# Mutating a minibinder against a bacterial transcriptional repressor

The target is a bacterial transcriptional repressor: MKKEEISRCMSLLAERGVRWTVQRYAVLEYLCEHRDHPTAEDIYRGLKERLPAISRATVYNTLELLKEHGLVKELVIEKERARYDFDTSEHVHLKCRVCGRVYDLGVPPPSVSAEAEGHRVEELVCYAVGVCRGCREEEGA

The starting minibinder is: QNYTLKEVQYAMEVLRYEDIMSADNFDAFMRKLNEVKAAGSPKDKVKLVRELIAMIRAAYGYGNPPMMHLKDMLRDVRRQLEAQQ

Predicted starting complex, target first:
């Protein structure tokens, strides 16, 4: 359940010396509940109503912290902003160039060895750009 | 930081939901928080916030990091209220 996932994440952070705060909990909870690939601004605006004292800086710093500890995946598929995904498994995303939404694709990412051509591969970043089903239907015939 | 009573209430709800705060303590602390909200003056609110901090300390001591954070939030609220006097 989502409570158990959030608790496990907070316990992992505590084991690594990361101080428990209500804002850190709130950001993690938001990501667990909103699997629509929010930006940092989306998270900030979504939390501001319940947590009027939260700042953009707190959201950005928390996201960086969560990323550093492997609890959230940063998606750099737009020039000016990152999106965030609580699902840290390797999977492929589609960016719709018409509506701007990001979707999970049910296709496997390409396989790349941890060592390729003498390089050490630490991360594979894979996404598609195209037109989502909804936007294609609106363009109809 | 400038925490509000909304952040304090949210934190208490999280601590209850995560079973870090007992149901009995949650009820007692929430009752005191509602007294803070209802008080008519910053001076009266400061007294009630100080009492709430003492209640949390008596129940959970100093070795509970989430409770330490809750007390820090309340100290921030108290300092803001004191600035209004």
């Amino acid at each position: 359940m989502k409570k158990e996932e959030i608790s496990r994440c907070m316990s992992l952070l505590a084991e690594r010396g990361v101080r428990w705060t209500v804002q850190r909990y709130a950001v993690l909870e938001y990501l667990c509940e909103h699997r629509d690939h929010p930006t940092a601004e989306d998270i900030y605006r979504g939390l501001k109503e319940r947590l009027p004292a939260i700042s953009r800086a707190t959201v950005y710093n928390t996201l960086e912290l969560l990323k550093e500890h492997g609890l959230v995946k940063e998606l750099v598929i737009e020039k000016e902003r990152a999106r965030y995904d609580f699902d840290t498994s390797e999977h492929v995303h589609l960016k719709c160039r018409v509506c701007g939404r990001v979707y999970d694709l049910g296709v496997p990412p390409p396989s790349v060895s941890a060592e390729a051509e003498g390089h050490r591969v630490e991360e594979l970043v894979c996404y598609a750009v195209g037109v989502c089903r909804g936007c294609r239907e609106e363009e109809g015939a | 930081q400038n925490y509000t009573l909304k952040e304090v209430q949210y934190a208490m709800e999280v601590l209850r939901y995560e079973d870090i705060m007992s149901a009995d303590n949650f009820d007692a602390f929430m009752r005191k928080l509602n007294e803070v909200k209802a008080a008519g003056s910053p001076k009266d609110k400061v007294k009630l916030v100080r009492e709430l901090i003492a209640m949390i300390r008596a129940a959970y001591g100093y070795g509970n990091p989430p409770m330490m954070h809750l007390k820090d939030m309340l100290r921030d609220v108290r300092r803001q209220l004191e600035a209004q006097q």

Every structure and effect on binding here is a prediction model's educated guess, not a measurement.

## 1. T4L, E7L and Y10W

What happens when T4L, E7L and Y10W make the binder more hydrophobic? Its loop residue Thr4 grazes target Pro52 and Ala53. In helix 1, Glu7 rests against target Leu51 and Ala53 and hydrogen-bonds to the Ala53 backbone, while Tyr10 contacts target Val22, Ala26, Arg50 and Leu51 and hydrogen-bonds to Glu29.

The mutations are expected to reduce affinity sharply, so the starting design remains the running best. No reliable binding mode emerges, perhaps because the polar groups behind those hydrogen bonds are gone.

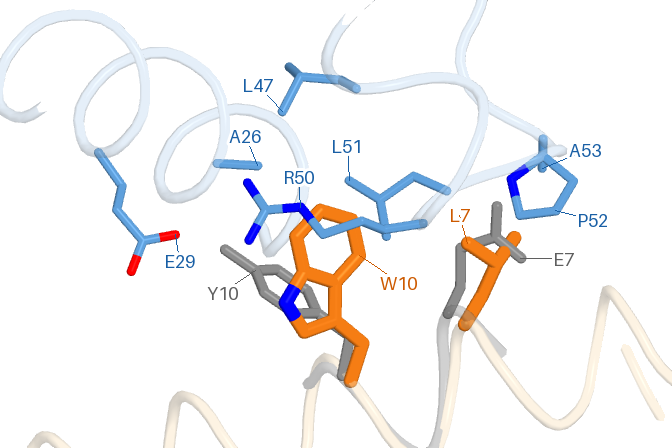
Y10W and E7L overlaid on the earlier pose, with old side chains gray, new ones orange, and target residues including Glu29, Leu51 and Ala53 blue. In every panel, a dashed line is a polar contact in that particular model; only those that persist from model to model count as bonds in the text.

## 2. T4I and E7Y

Can T4I and E7Y, which spare binder Tyr10, improve on Thr4's glancing contact and Glu7's hydrogen bond with target Ala53?

A large loss of affinity is expected, and the binder cannot be placed with certainty. Tyrosine may be too bulky to approach the target backbone as glutamate does.

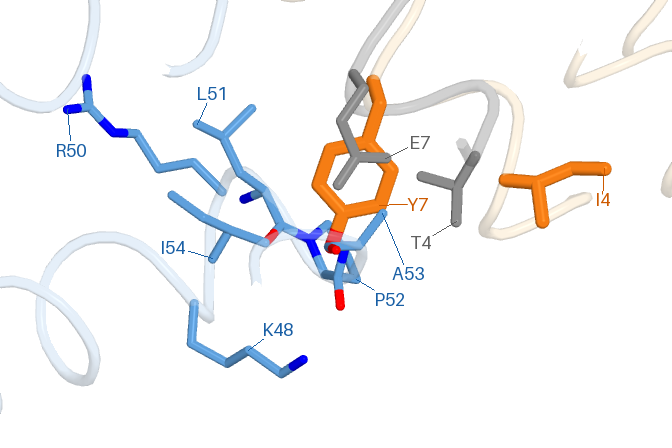
E7Y and T4I overlaid near target Leu51, Pro52 and Ala53.

## 3. N2Y and Y10N

Binder Asn2 only brushes target Ala53, whereas Tyr10 spans target Val22, Glu29 and Leu51. What if N2Y and Y10N exchange their side chains?

The swap is expected to reduce affinity greatly and leaves no well-defined complex. Asparagine is probably too short to replace the ring, and a tyrosine near the chain's end is unlikely to compensate.

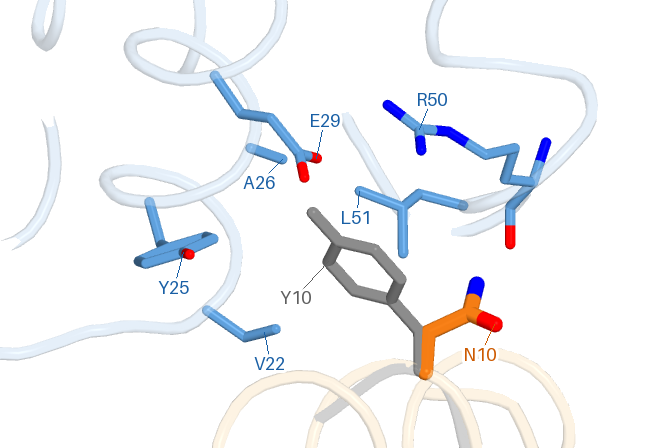
Y10N overlaid beside target Val22, Glu29 and Leu51.

## 4. E7K and M73N

How does the binder take E7K and M73N? Its Glu7 bonds to the target's Ala53 backbone, and its Met73, in helix 4, leans on target Val22.

Expected affinity drops steeply, with no dependable placement. Lysine cannot accept a hydrogen bond as glutamate can, and asparagine offers little nonpolar surface, so either mutation could be responsible.

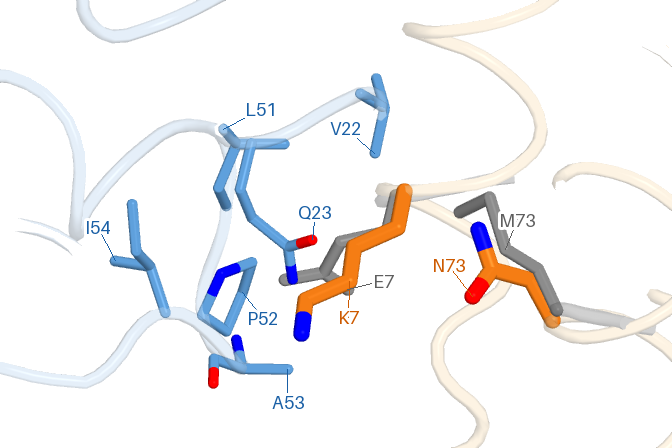
E7K and M73N superimposed near target Val22, Leu51 and Ala53.

## 5. V14I and L15W

In helix 1, binder Val14 touches target Trp20 and Tyr25, and Leu15 meets the same tryptophan. Does enlarging both with V14I and L15W help?

The pair is expected to reduce affinity. Trp15 still meets target Trp20, but binder Ile14, Pro66 and His69 lose contact with it, and Ile14 retains only target Tyr25. Binder Tyr10 gains a hydrogen bond to target Arg50, while Tyr3 stops resting against target Gln23. The added bulk may crowd neighbours away from the target's tryptophan.

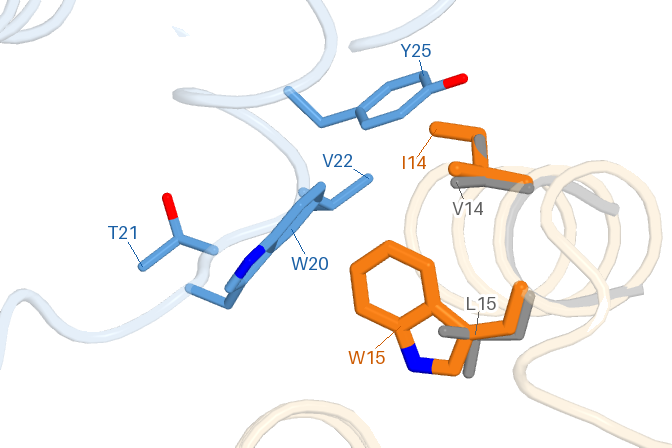
V14I and L15W with target Trp20, Thr21, Val22 and Tyr25.

## 6. N2L, Y3W and E18D

What follows from N2L, Y3W and E18D? Binder Asn2 skims target Ala53, Tyr3 hydrogen-bonds to target Gln23, and Glu18, at the end of helix 1, hydrogen-bonds to target Ser7 and Tyr25.

Lower affinity is expected. Leu2 remains peripheral, and Trp3 touches target Val22 and Gln23 without a hydrogen bond. The shorter Asp18 keeps target Tyr25 but misses Ser7, and binder Val14 leaves target Trp20. These losses plausibly outweigh the added packing.

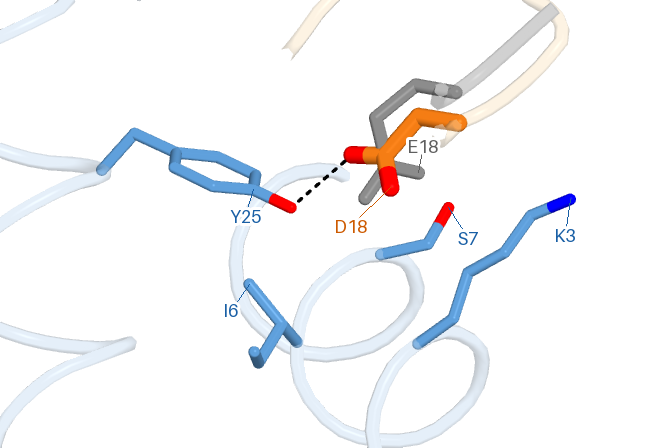
E18D with target Lys3, Ile6, Ser7 and Tyr25.

## 7. A11E, E18Q and M73R

Binder Ala11 and Met73 both lie against target Val22, while Glu18 bonds to target Ser7 and Tyr25. Can A11E, E18Q and M73R usefully redistribute charge?

They are expected to reduce affinity severely, and the binder finds no settled position. Placing charged groups against a nonpolar valine is a likely cost.

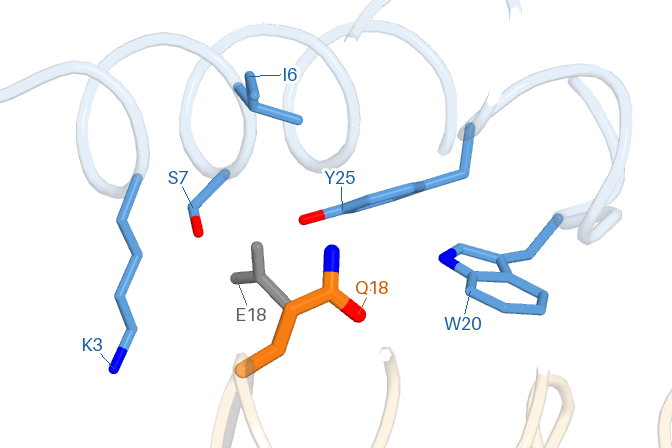
E18Q overlaid near target Lys3, Ser7 and Tyr25.

## 8. E7L, Y17Q and E18Y

What about E7L, Y17Q and E18Y? Binder Tyr17 lies along target Lys3 and hydrogen-bonds to it through its own backbone, while the glutamates bond to target Ala53, Ser7 and Tyr25.

This mutant is expected to lose much of its affinity. Its orientation is uncertain, possibly because polar contacts at both ends of helix 1 are disturbed together.

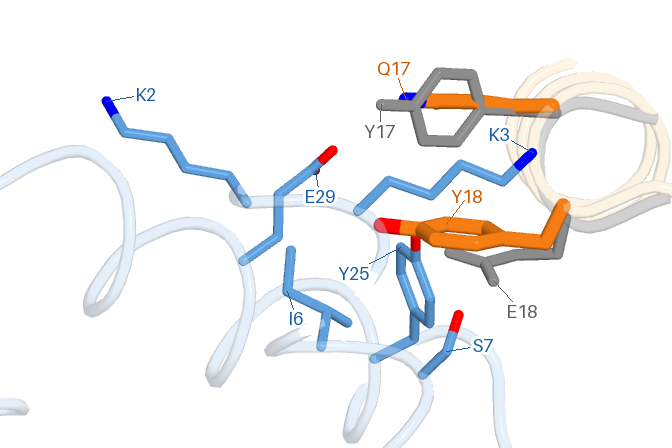
E18Y and Y17Q superimposed beside target Lys3, Ser7 and Tyr25.

## 9. Y10L, E18D and D19R

Binder Asp19, in the loop after helix 1, forms a salt bridge with target Lys3; Tyr10 bonds to target Glu29, and Glu18 to target Ser7 and Tyr25. How do Y10L, E18D and D19R fare?

A steep fall in affinity is expected, without a clear docking arrangement. Mutant 6 still docks with Asp18, so suspicion falls on the missing tyrosine and on repulsion between arginine and the target's lysine.

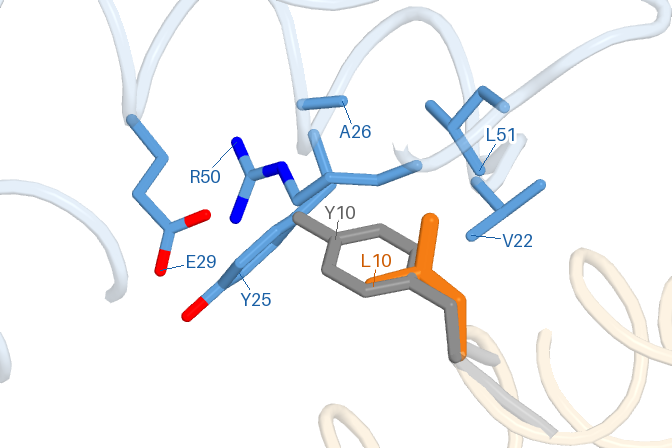
Y10L overlaid near target Val22, Glu29 and Leu51.

## 10. N2W, E7W and Y10K

Could N2W, E7W and Y10K suit the patch where binder Asn2 and Glu7 meet target Ala53, and Tyr10 reaches target Glu29?

Together they are expected to reduce affinity heavily, and no trustworthy complex results. Lysine could in principle pair with target Glu29, but probably cannot replace the ring's packing, and tryptophan at position 7 removes a carboxylate.

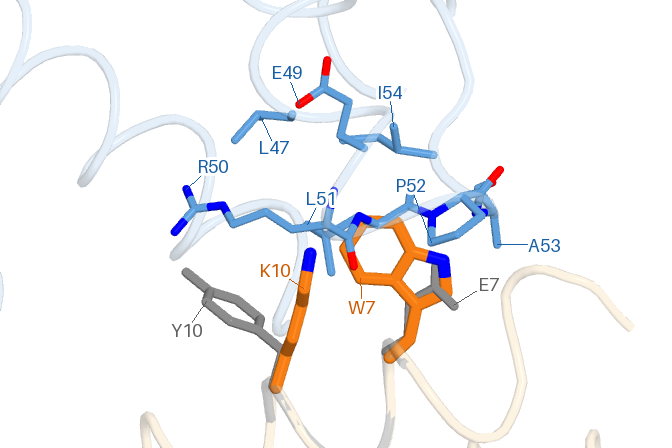
E7W and Y10K overlaid beside target Arg50, Leu51 and Ala53.

## 11. E18M and E82K

What do E18M and E82K do? Binder Glu18 hydrogen-bonds to target Ser7 and Tyr25, while Glu82, in helix 4, has no lasting contact with the target.

They are expected to enhance affinity, and both carry forward in the new running best. Met18 nestles against target Ser7 and Tyr25. Binder Lys6 gains a hydrogen bond to the target's Glu49 backbone, Tyr10 gains one to target Arg50, and Glu7 reaches target Pro52, though Tyr3 loosens from target Gln23. Methionine may fill its site without the cost of stripping water from a charge, but E82K could also contribute.

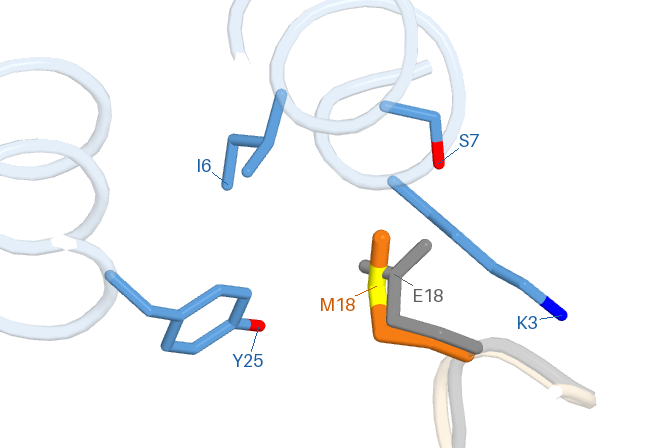
E18M with target Lys3, Ile6, Ser7 and Tyr25.

## 12. T4I, Y10W and A11V

Is there room for T4I, Y10W and A11V? Binder Thr4 grazes target Pro52, Tyr10 now bonds to target Glu29 and Arg50, and Ala11 sits against target Val22.

Affinity is expected to fall far below that of the running best, with the binding mode unresolved. Larger residues at positions 10 and 11 may hold helix 1 off the surface.

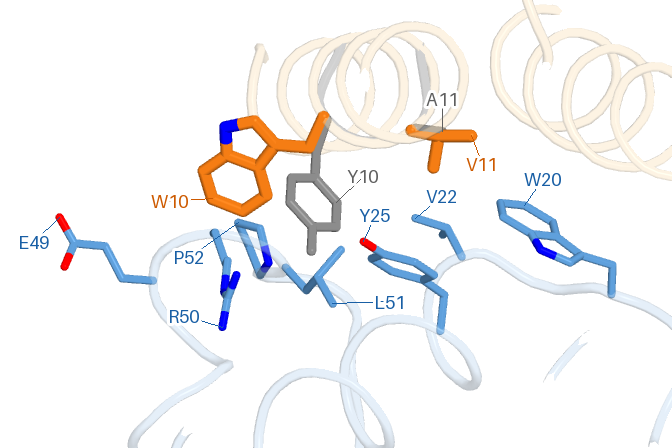
Y10W and A11V superimposed near target Val22, Tyr25 and Arg50.

## 13. T4F and M18P

Binder Thr4 skims target Pro52, and Met18 covers target Ser7 and Tyr25. What changes with T4F and M18P?

A major reduction in affinity is expected. Phe4 merely brushes target Ala53, and Pro18 makes no consistent contact. Binder Tyr3 replaces Lys6 against target Pro52, and target Lys3 loses its bonds to binder Tyr17 and Asp19. Proline, lacking a backbone NH, probably distorts the helix end and displaces its neighbours.

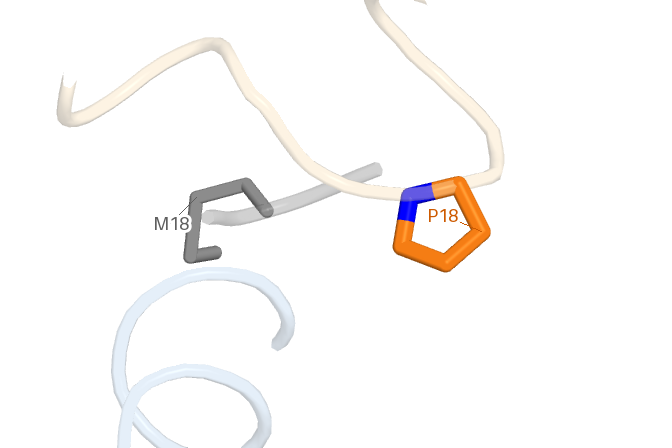
M18P, with the earlier binder overlaid on the new pose and no target residue near enough to draw.

## 14. L15N, P66T and H69Y

How do L15N, P66T and H69Y affect the binder residues around target Trp20? Leu15 touches it from helix 1, and Pro66 and His69 from helix 4. His69 also contacts target Thr21 and Val22, hydrogen-bonding to the latter's backbone.

The combination is expected to reduce affinity substantially. Asn15 keeps its contact, but Thr66 disengages and Tyr69 only leans on target Val22. The binder shifts, bringing its Met18 to target Met10 and Trp20 and pulling its Lys6 from target Glu49 and Pro52. The original cluster seems to help set the binder's orientation.

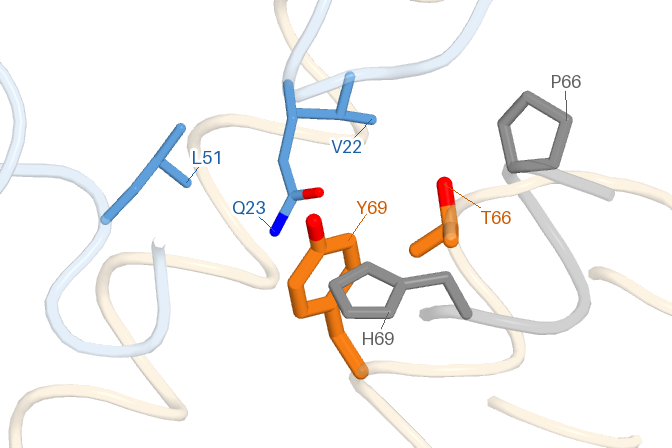
H69Y and P66T with target Val22, Gln23 and Leu51, the earlier binder overlaid on the new pose.

## 15. E7Q and M18F

Binder Glu7 lies along target Leu51, Pro52 and Ala53, and Met18 against target Ser7 and Tyr25. Are the fairly conservative E7Q and M18F tolerated?

Expected affinity declines sharply, and no convincing placement remains. Position 7 may need its negative charge, or a rigid ring may fit poorly at position 18.

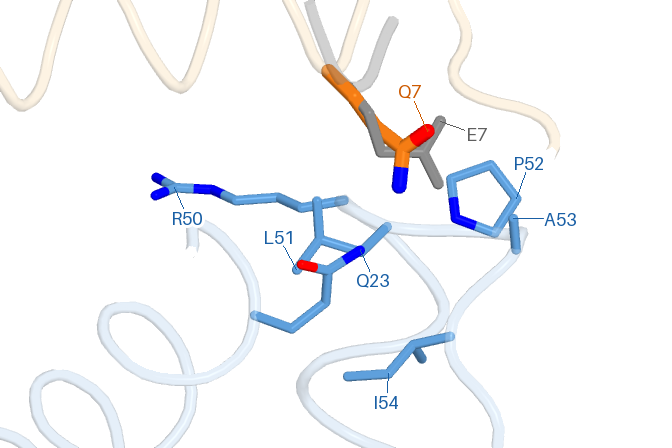
E7Q with target Leu51, Pro52 and Ala53.

## 16. Y3H, Y10K and A11R

What comes of Y3H, Y10K and A11R? Binder Tyr3 lightly touches target Gln23 and Ala53, while Tyr10 and Ala11 cover target Val22.

These mutations are expected to reduce affinity drastically, leaving the complex ill-defined. As in mutant 7, charge probably suits this nonpolar patch poorly, and target Arg50 may add repulsion.

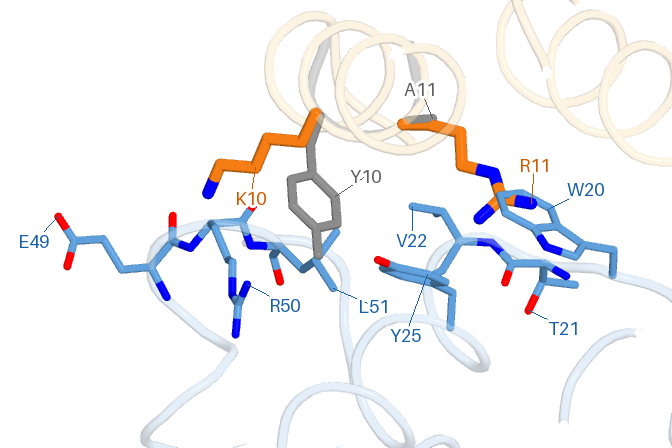
Y10K and A11R overlaid near target Trp20, Val22 and Arg50.

## 17. E7D, V36A and K37M

Binder Glu7 hydrogen-bonds to the target's Ala53 backbone, whereas Val36 and Lys37, in helix 2, lie outside the interface. Where do E7D, V36A and K37M lead?

Enhanced affinity is expected, and all three join the running best. Asp7 keeps the backbone bond and its packing with target Leu51 and Ala53, though not Pro52 here, and binder Tyr10 loses its bond to target Arg50. The result fits a preference for a carboxylate at position 7, but the contacts do not explain the gain.

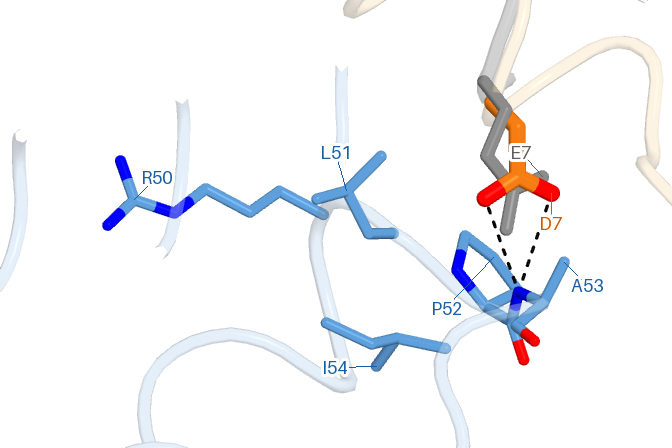
E7D with target Leu51, Pro52 and Ala53.

## 18. M18Q, H69D and D76E

What is the effect of M18Q, H69D and D76E? Binder Met18 touches target Ser7 and Tyr25, His69 meets target Trp20, Thr21 and Val22, and Asp76, in helix 4, has no regular target partner.

Affinity is expected to stay about the same, so the running best is unchanged. Gln18 hydrogen-bonds to target Tyr25 and the Lys3 backbone, while Asp69 keeps target Trp20, Thr21 and the Val22 backbone bond. Both positions appear to accept alternatives, although opposing effects could be cancelling.

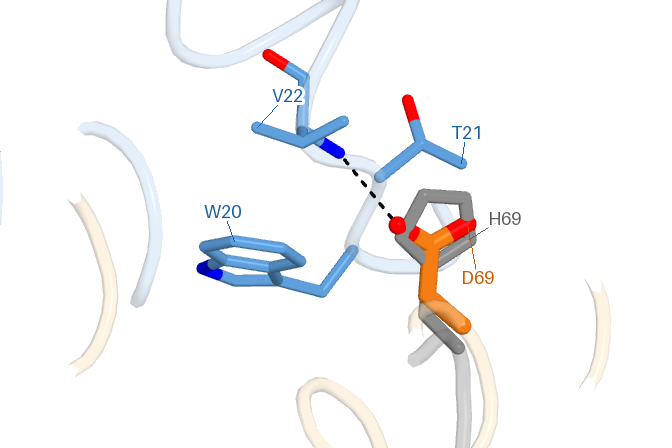
H69D with target Trp20, Thr21 and Val22.

## 19. Y3M, M12I and Y62D

Do Y3M, M12I and Y62D matter? Binder Tyr3 just brushes target Gln23 and Ala53, and neither Met12 in helix 1 nor Tyr62 in a loop consistently touches the target.

The mutations are expected to enhance affinity and are all kept. Met3 settles against target Ala53, and binder Val14 gains contact with target Val22. Flexible methionine may fit this edge more closely, though the other mutations could act indirectly.

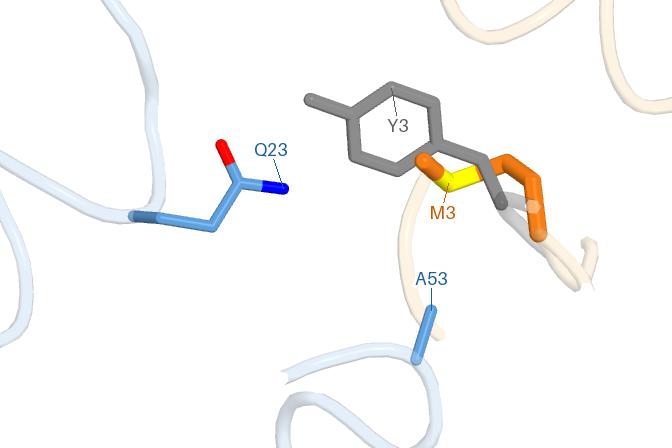
Y3M with target Gln23 and Ala53.

## The final design and what the target wants

The best design overall carries Y3M, E7D, M12I, E18M, V36A, K37M, Y62D and E82K, which together are expected to enhance affinity greatly over the start: QNMTLKDVQYAIEVLRYMDIMSADNFDAFMRKLNEAMAAGSPKDKVKLVRELIAMIRAAYGDGNPPMMHLKDMLRDVRRQLKAQQ

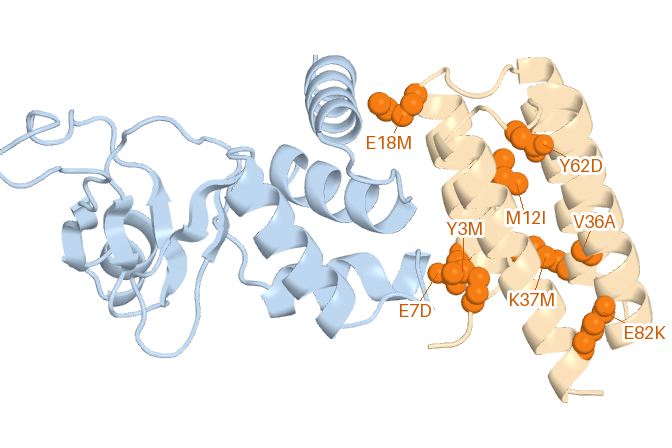
The final complex, with the target pale blue, the binder pale orange and the mutated side chains as orange spheres.

The predictions favor a binder whose helix 1 covers target Trp20, Val22, Tyr25 and Leu51, with polar anchors at both ends. Because every mutant combines mutations, preferences at single positions are inferences. Position 7 appears to need an acidic side chain for the target's Ala53 backbone, and position 10 a tyrosine that both packs and bonds to target Glu29. Small Ala11 and moderately sized Val14 and Leu15 suit the nonpolar centre. Position 18 favors a flexible, neutral side chain such as methionine, with binder Tyr17 and Asp19 holding target Lys3. Near the other end, binder Met3 and Lys6 line the target's Pro52 and Ala53.

From helix 4, Pro66 and Met73 cover target Trp20 and Val22, histidine or aspartate at position 69 bonds to the target's Val22 backbone, and Asp72 forms a salt bridge with target Arg19 in the final model. The predictions argue against charge at binder positions 10, 11 and 73, extra bulk around target Trp20, proline or aromatic rings at position 18, and giving up either the acid at 7 or the tyrosine at 10.